# Side-chain choices in a nanobody against a DUF4242 protein

The target is a DUF4242 domain-containing protein from Hymenobacteraceae.

Target sequence, possibly a single domain of the protein: MKDMQVKEFVELPLVEQIKQVQDNGRYLHSRLKGWCHISLYAMGSFYAEVWLLEHCGSIALVRTFTSQKQLDPYLQTSCLENLLQQLKP

Starting nanobody, numbered sequentially rather than by an antibody scheme: QVQLVESGGGLVQPGGSLRLSCAASGFTFSSAALTWVRQAPGKGPEWIADIFNDGTEIRDDSTKGRFTISRDNAKNTLYLQMTSLKPEDTALYYCTALYPDEDDDNEPAFYRGPGTQVTVSS

Co-folded model of the target and the binder:
Amino acid sequence: MKDMQVKEFVELPLVEQIKQVQDNGRYLHSRLKGWCHISLYAMGSFYAEVWLLEHCGSIALVRTFTSQKQLDPYLQTSCLENLLQQLKP
Amino acid sequence: QVQLVESGGGLVQPGGSLRLSCAASGFTFSSAALTWVRQAPGKGPEWIADIFNDGTEIRDDSTKGRFTISRDNAKNTLYLQMTSLKPEDTALYYCTALYPDEDDDNEPAFYRGPGTQVTVSS
Repeated sequence: MKDMQVKEFVELPLVEQIKQVQDNGRYLHSRLKGWCHISLYAMGSFYAEVWLLEHCGSIALVRTFTSQKQLDPYLQTSCLENLLQQLKP
Repeated sequence: QVQLVESGGGLVQPGGSLRLSCAASGFTFSSAALTWVRQAPGKGPEWIADIFNDGTEIRDDSTKGRFTISRDNAKNTLYLQMTSLKPEDTALYYCTALYPDEDDDNEPAFYRGPGTQVTVSS
């Protein structure tokens, strides 16, 4: 698996970004926001979100980030909330 | 500050035409995915068409032959050309933008305008 840097990835056309995610991305989680189904992938040195418009099934954008605080929306599931409550004294 | 302002609505007879405009400011217009949506009284929102940053268009089948979406990145303006208008096209028409924030701390956001009223009546 080729490790692509985020600077190289963001310069690719959208079609090539999607192919890189398909070929090299590791799926982590999905979420909904507004009109989009958002799929999160690990890309080695960065994360990629694929934002798909639900009404037409087309990808509107691919977002990248490296900061782990951007993972917060994926950590707010009912299962995770139940686990955190079990850990409280 | 992000702004989207629609214009071009009004009262028109069946079979008529209108061109709606959506003037944008406060973000990099050329990078946004842009959408026209309409909402009739008592109904949920209805997607009409999308135009993406590479110029690709997706249109709803029900209006495909009558409505055309376009963008002019030099003028930061999104358009909807409407022809062969019918009474069932009566609705509030508004644009939306999905813009990826370049700041790693901000996720992409949806923006929408207040809309412009289109009324098709004899």

All structures and effects on binding described here are computed predictions, not laboratory measurements.

## 1. D105P

The first candidate makes the CDR3 substitution D105P and comes out behind the starting design in the prediction. Binder D105 hydrogen-bonds through its backbone to target Q70, whereas the proline variant cannot be placed reliably on the target. Proline restricts the backbone and lacks an amide hydrogen, so it may disturb that bond or the shape of the loop. The starting sequence remains the working design.

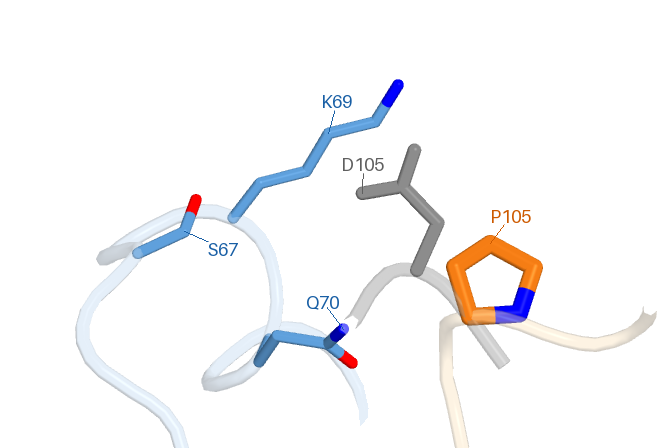
D105P is shown near target S67, K69 and Q70, with the old side chain in gray, the new one in orange and target residues in blue. These views use one predicted model apiece and draw its polar contacts as dashes; the discussion ignores those that don't recur across predictions.

## 2. F52W, L98V, D104I and P108E

Combining F52W in CDR2 with L98V, D104I and P108E in CDR3 is disfavored by the calculation. In the working design, binder F52 rests against target L53, S58 and A60. Binder L98 and P108 both cover target W51 and L61, while binder D104 only grazes the surface.

The candidate has no dependable bound structure. Shortening a leucine and introducing a charge could each spoil this largely hydrophobic packing, but no single substitution can be blamed.

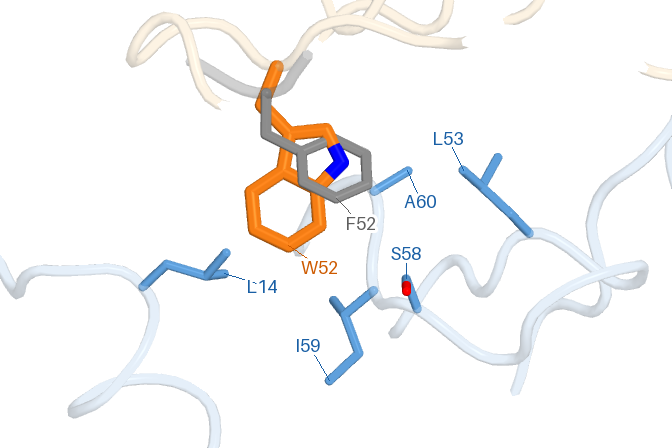
F52W is shown with target L14, L53, S58, I59 and A60.

## 3. E107W

With E107W in CDR3, predicted affinity falls. Binder E107 forms salt bridges with target R31 and K33, and once it becomes tryptophan no convincing binding arrangement emerges. A neutral, bulky ring cannot pair with those positive charges as a carboxylate does, so lost charge pairing is a likely cause, perhaps with crowding as well.

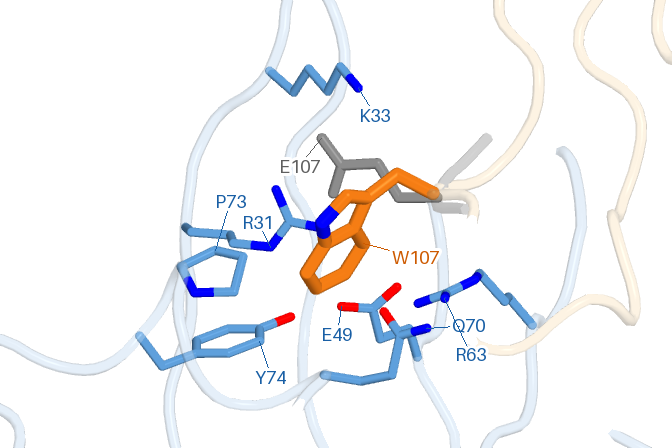
E107W appears among target residues including R31, K33, E49 and R63.

## 4. E107N and P108V

The CDR3 pair E107N and P108V is inferior to the working design by the score. Asparagine removes the charge that pairs with target R31 and K33, and valine replaces a proline lying against target W51, L61 and R63. The new complex is too uncertain to interpret. The result fits a need for negative charge at binder position 107, although losing the proline may also matter.

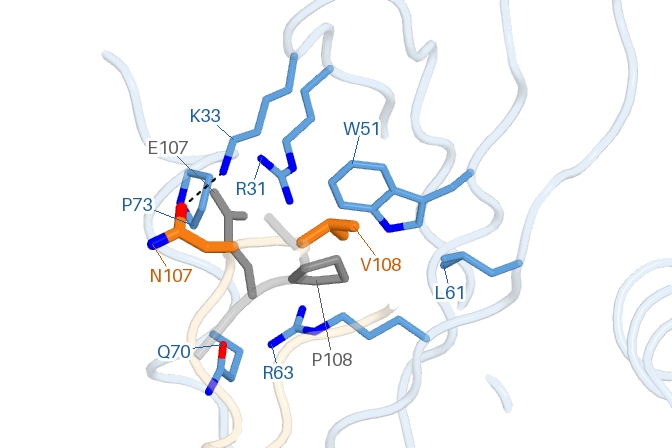
E107N and P108V are drawn with target residues including R31, K33, W51, L61 and R63.

## 5. N53Y

N53Y in CDR2 leaves predicted affinity about the same. Binder N53 has no consistent partner, whereas the tyrosine lies against target L14 and hydrogen-bonds to its backbone. Binder A33 also gains contact with target A60. The contacts do not explain why these additions bring no benefit, and the working design keeps its asparagine.

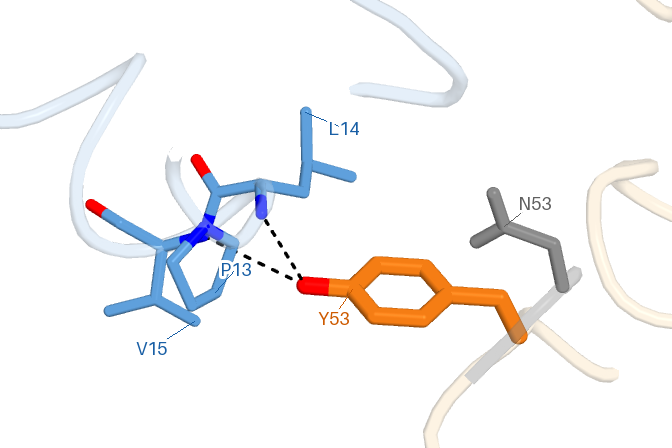
N53Y is shown beside target P13, L14 and V15.

## 6. A33L, N106D, E107T and P108R

A33L in CDR1, together with N106D, E107T and P108R in CDR3, is expected to reduce affinity. Beforehand, binder A33 only brushes target A60, and the backbone of binder N106 hydrogen-bonds to target R63. Afterward, the nanobody's placement is uncertain.

Removing binder E107 and putting arginine next door plausibly suits the basic patch of target R31, K33 and R63 poorly. The individual effects cannot be separated, however.

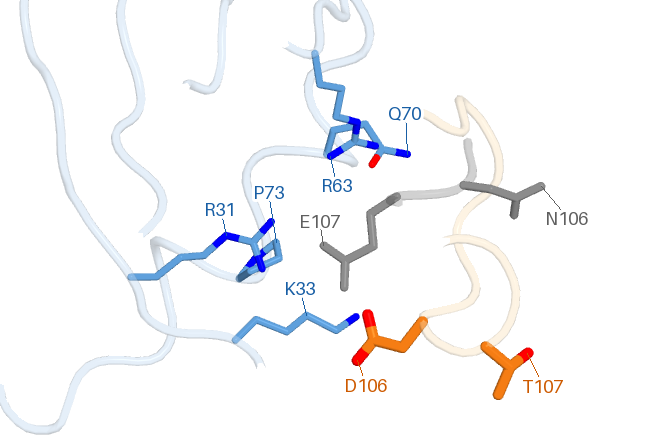
N106D and E107T are shown near target R31, K33, R63, Q70 and P73, with the variant laid onto the earlier design's pose.

## 7. I58F

The CDR2 substitution I58F comes out about level in the prediction. Binder I58 touches target C56, and phenylalanine touches target S58 instead. One modest contact appears to replace another of similar value, so the larger ring offers no evident advantage. Isoleucine stays.

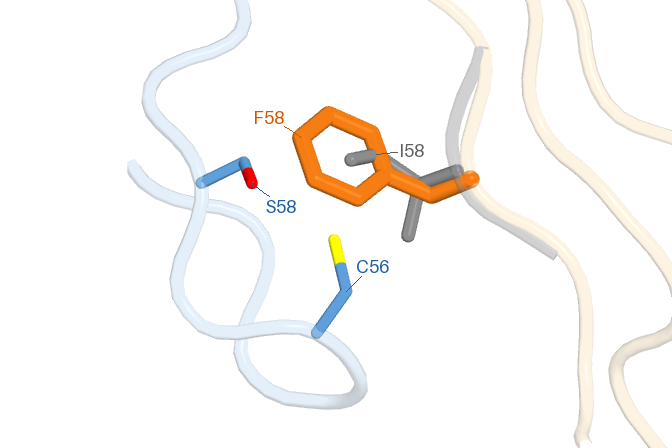
I58F is drawn with target C56 and S58.

## 8. T56S

T56S, also in CDR2, is neither favored nor disfavored by the calculation. Neither threonine nor serine engages the target consistently here. Removing a methyl group while keeping the hydroxyl is a mild change at such a position, and it is not carried forward.

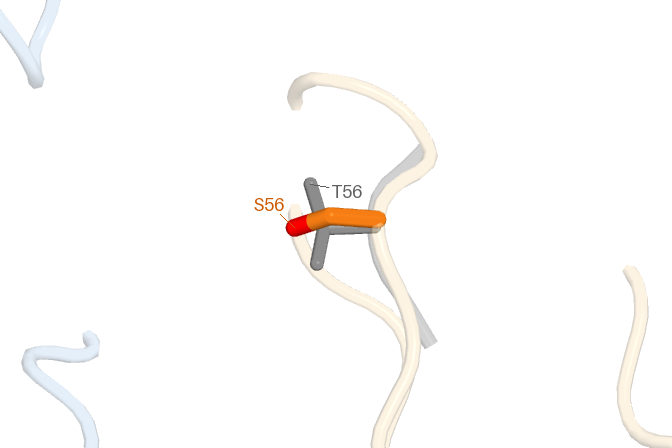
T56S is shown with no target residue close enough to be drawn.

## 9. S31E, E57T, Y99G and N106D

This candidate carries S31E in CDR1, E57T in CDR2, and Y99G and N106D in CDR3, and it is roughly equal to the working design by the score. Binder positions 31, 57 and 99 make no lasting target contact before or after. Binder position 106 loses its backbone hydrogen bond to target R63 and now only skims target R63 and Q70.

Elsewhere, binder E107 gains a salt bridge with target R63, while binder P100 loses contact with target L61. These gains and losses may offset each other. The working design is still the starting sequence.

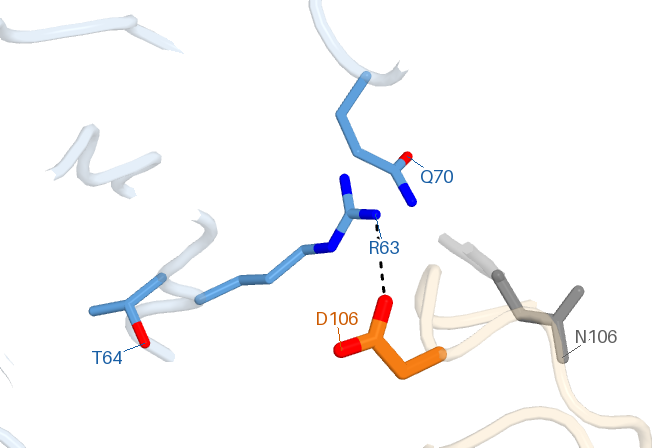
N106D appears beside target R63, T64 and Q70.

## 10. E57T, D105P, N106D and F110A

Predicted affinity falls when E57T in CDR2 accompanies D105P, N106D and F110A in CDR3. Binder F110 originally spreads across target K33, G34, W35, C36 and W51, a surface that alanine's methyl group could hardly cover. The candidate yields no trustworthy complex in which to check this. Because D105P is already disfavored alone, the result does not establish that phenylalanine is required.

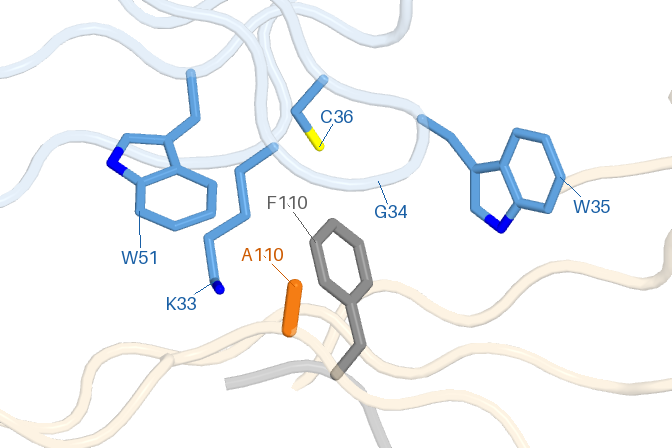
F110A is shown against target K33, G34, W35, C36 and W51.

## 11. S31E and P100Y

Pairing S31E in CDR1 with P100Y in CDR3 puts the candidate far ahead in the prediction. Binder P100 lies against target L61. Tyrosine keeps that contact, extends to target R63 and hydrogen-bonds to the backbone of target T64. Its ring offers a broad packing surface, and its hydroxyl can satisfy an exposed backbone group.

Binder position 31 has no stable partner as either serine or glutamate, and S31E is also present in the neutral candidate 9. P100Y is therefore the likelier source of the gain, though it is not tested alone. Both substitutions enter the working design.

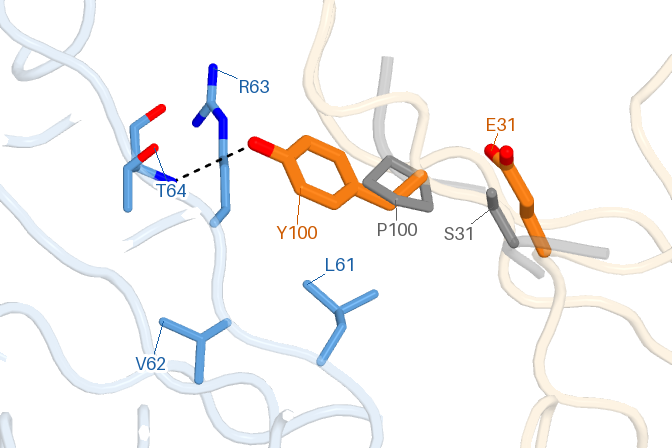
P100Y and S31E are shown, with target L61, V62, R63 and T64 drawn.

## 12. Y99G, N106D, A109G and F110P

The CDR3 set Y99G, N106D, A109G and F110P is superior to the new working design by the score. Binder positions 99 and 109 previously lacked steady contacts. Now G99 lightly touches target L61, and G109 makes a backbone hydrogen bond to target K33. Binder position 106 only grazes target R63 in either form. Binder P110 retains contact with target K33, W35 and C36 but gives up G34 and W51.

The surrounding interface shifts too. Binder L98 trades target L61 for C36 and L53, and binder A33 meets target A60. Binder Y100 loses its hydrogen bond to target T64, and binder E107 stops packing against target R63.

Glycine permits unusual backbone angles while proline restricts them, so together they may let the loop settle differently. The credit belongs to the set, and all four substitutions are carried forward.

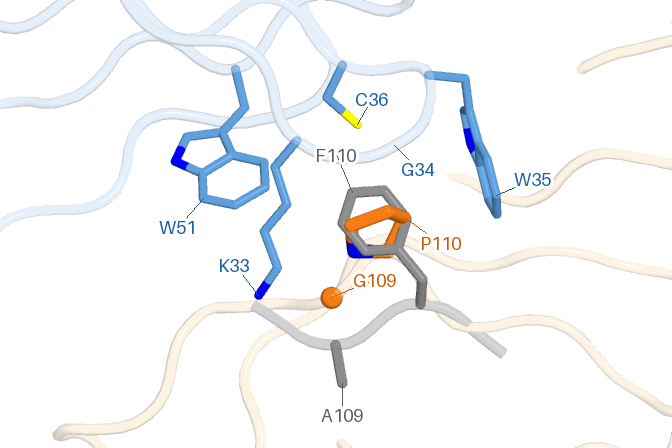
F110P and A109G are drawn with target K33, G34, W35, C36 and W51.

## 13. N53Y

N53Y in CDR2 is tried on the updated working design, and predicted affinity rises. Where asparagine has no regular contact, tyrosine lays its ring against target L14, a suitable nonpolar partner. Meanwhile, binder Y100 loses its packing against target R63.

The same substitution makes little difference in candidate 5, despite an additional hydrogen bond there. The intervening changes may position the nanobody to profit more from target L14, although the contacts do not settle this. A substitution's value can depend on the sequence around it. N53Y joins the working design.

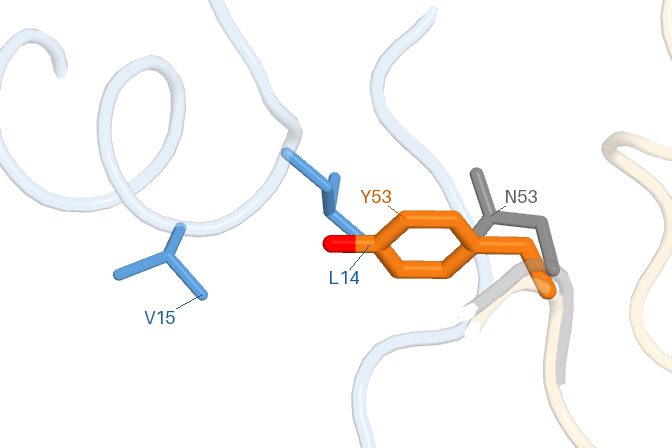
N53Y appears next to target L14 and V15.

## 14. P110E

P110E in CDR3 is strongly disfavored by the calculation. Binder P110 sits against target K33, W35 and C36, whereas glutamate touches target G34 and W35 and hydrogen-bonds to the W35 backbone. Binder W47, in the framework, loses contact with target W35. Binder L98 leaves target L53 and A60 for L61, and binder E107 packs against target R63 again.

The new hydrogen bond apparently cannot make up for the disturbed packing. Placing a charge against this largely nonpolar patch and releasing proline's constraint on the loop could both be costly. Proline is retained.

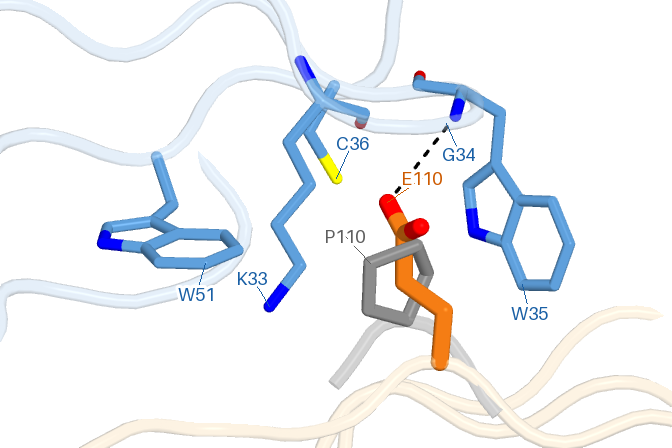
P110E is shown with target K33, G34, W35, C36 and W51.

## 15. Y100V

The CDR3 substitution Y100V is expected to reduce affinity sharply. In the working design, binder Y100 covers target L61 and V62 and hydrogen-bonds to the V62 backbone. Valine maintains no target contact, and binder L98 also loses target A60. Hydrophobic character alone seems insufficient here, since valine lacks both the reach and the hydroxyl of tyrosine. This supports the reading of candidate 11, and tyrosine stays.

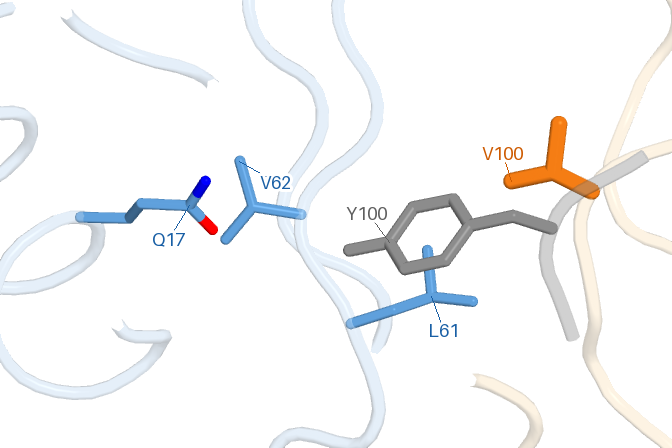
Y100V is drawn near target Q17, L61 and V62.

## 16. I58R

With I58R in CDR2, predicted affinity is essentially unchanged. Arginine contacts target C56 as isoleucine does, possibly through the aliphatic part of its side chain. Since isoleucine, phenylalanine and arginine fare similarly, this binder position appears permissive. The substitution is not adopted.

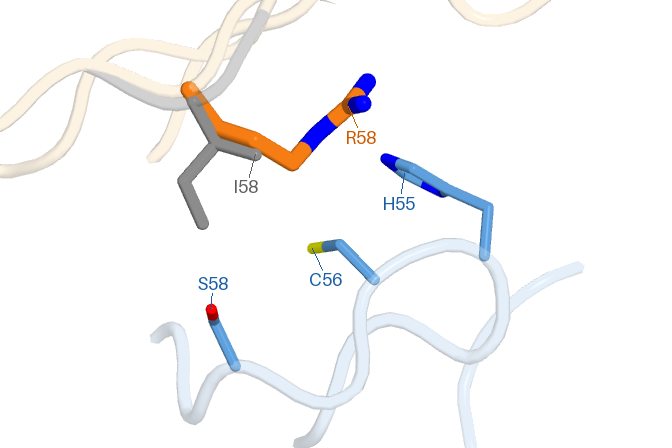
I58R appears beside target H55, C56 and S58.

## The final design and what the predictions favor

The best design overall is candidate 13, which comes out far ahead of the start in the prediction and has a confidently modelled interface. It carries S31E, N53Y, Y99G, P100Y, N106D, A109G and F110P.

Final sequence: QVQLVESGGGLVQPGGSLRLSCAASGFTFSEAALTWVRQAPGKGPEWIADIFYDGTEIRDDSTKGRFTISRDNAKNTLYLQMTSLKPEDTALYYCTALGYDEDDDDEPGPYRGPGTQVTVSS

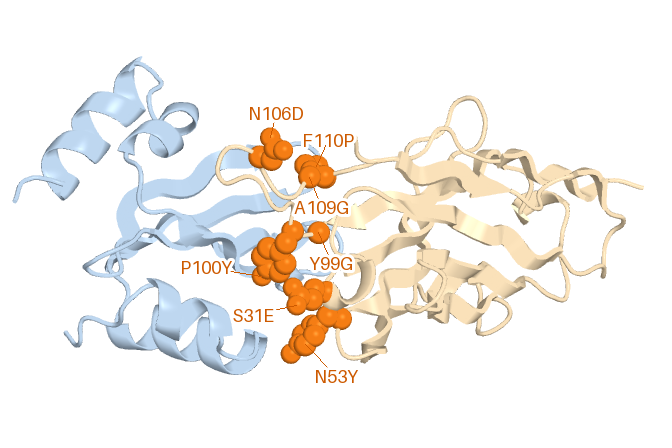
The whole final complex is shown with the target in pale blue, the binder in pale orange and side chains that differ from the start as orange spheres.

The predictions favor a CDR3 that combines nonpolar packing with well-placed polar groups. At binder position 100 they prefer tyrosine, which reaches target L61 and V62 and bonds to the backbone. Binder L98 and P108 together cover the hydrophobic surface around target W51, L53 and L61. At binder position 107 they favor glutamate, which in the final complex pairs with target R31, K33 and R63 despite the nearby negative charge of target E49. Binder G109 and P110, adopted as part of a set, suit the target stretch from K33 to C36.

Outside CDR3, the favored design places aromatic binder residues F52 against target L53, S58 and A60, and Y53 against target L14. The benefit of Y53 appears only in the revised sequence. Binder W47 and D50 engage target H55, although neither is varied. Binder positions 31, 56, 57 and 58 seem tolerant of the substitutions tried.

The calculations disfavor proline at binder position 105, a short side chain such as valine at 100, glutamate at 110, and every candidate that replaces E107 or P108, though P108 is never changed alone. An added hydrogen bond does not by itself raise predicted affinity, and it should be weighed against the packing that changes with it.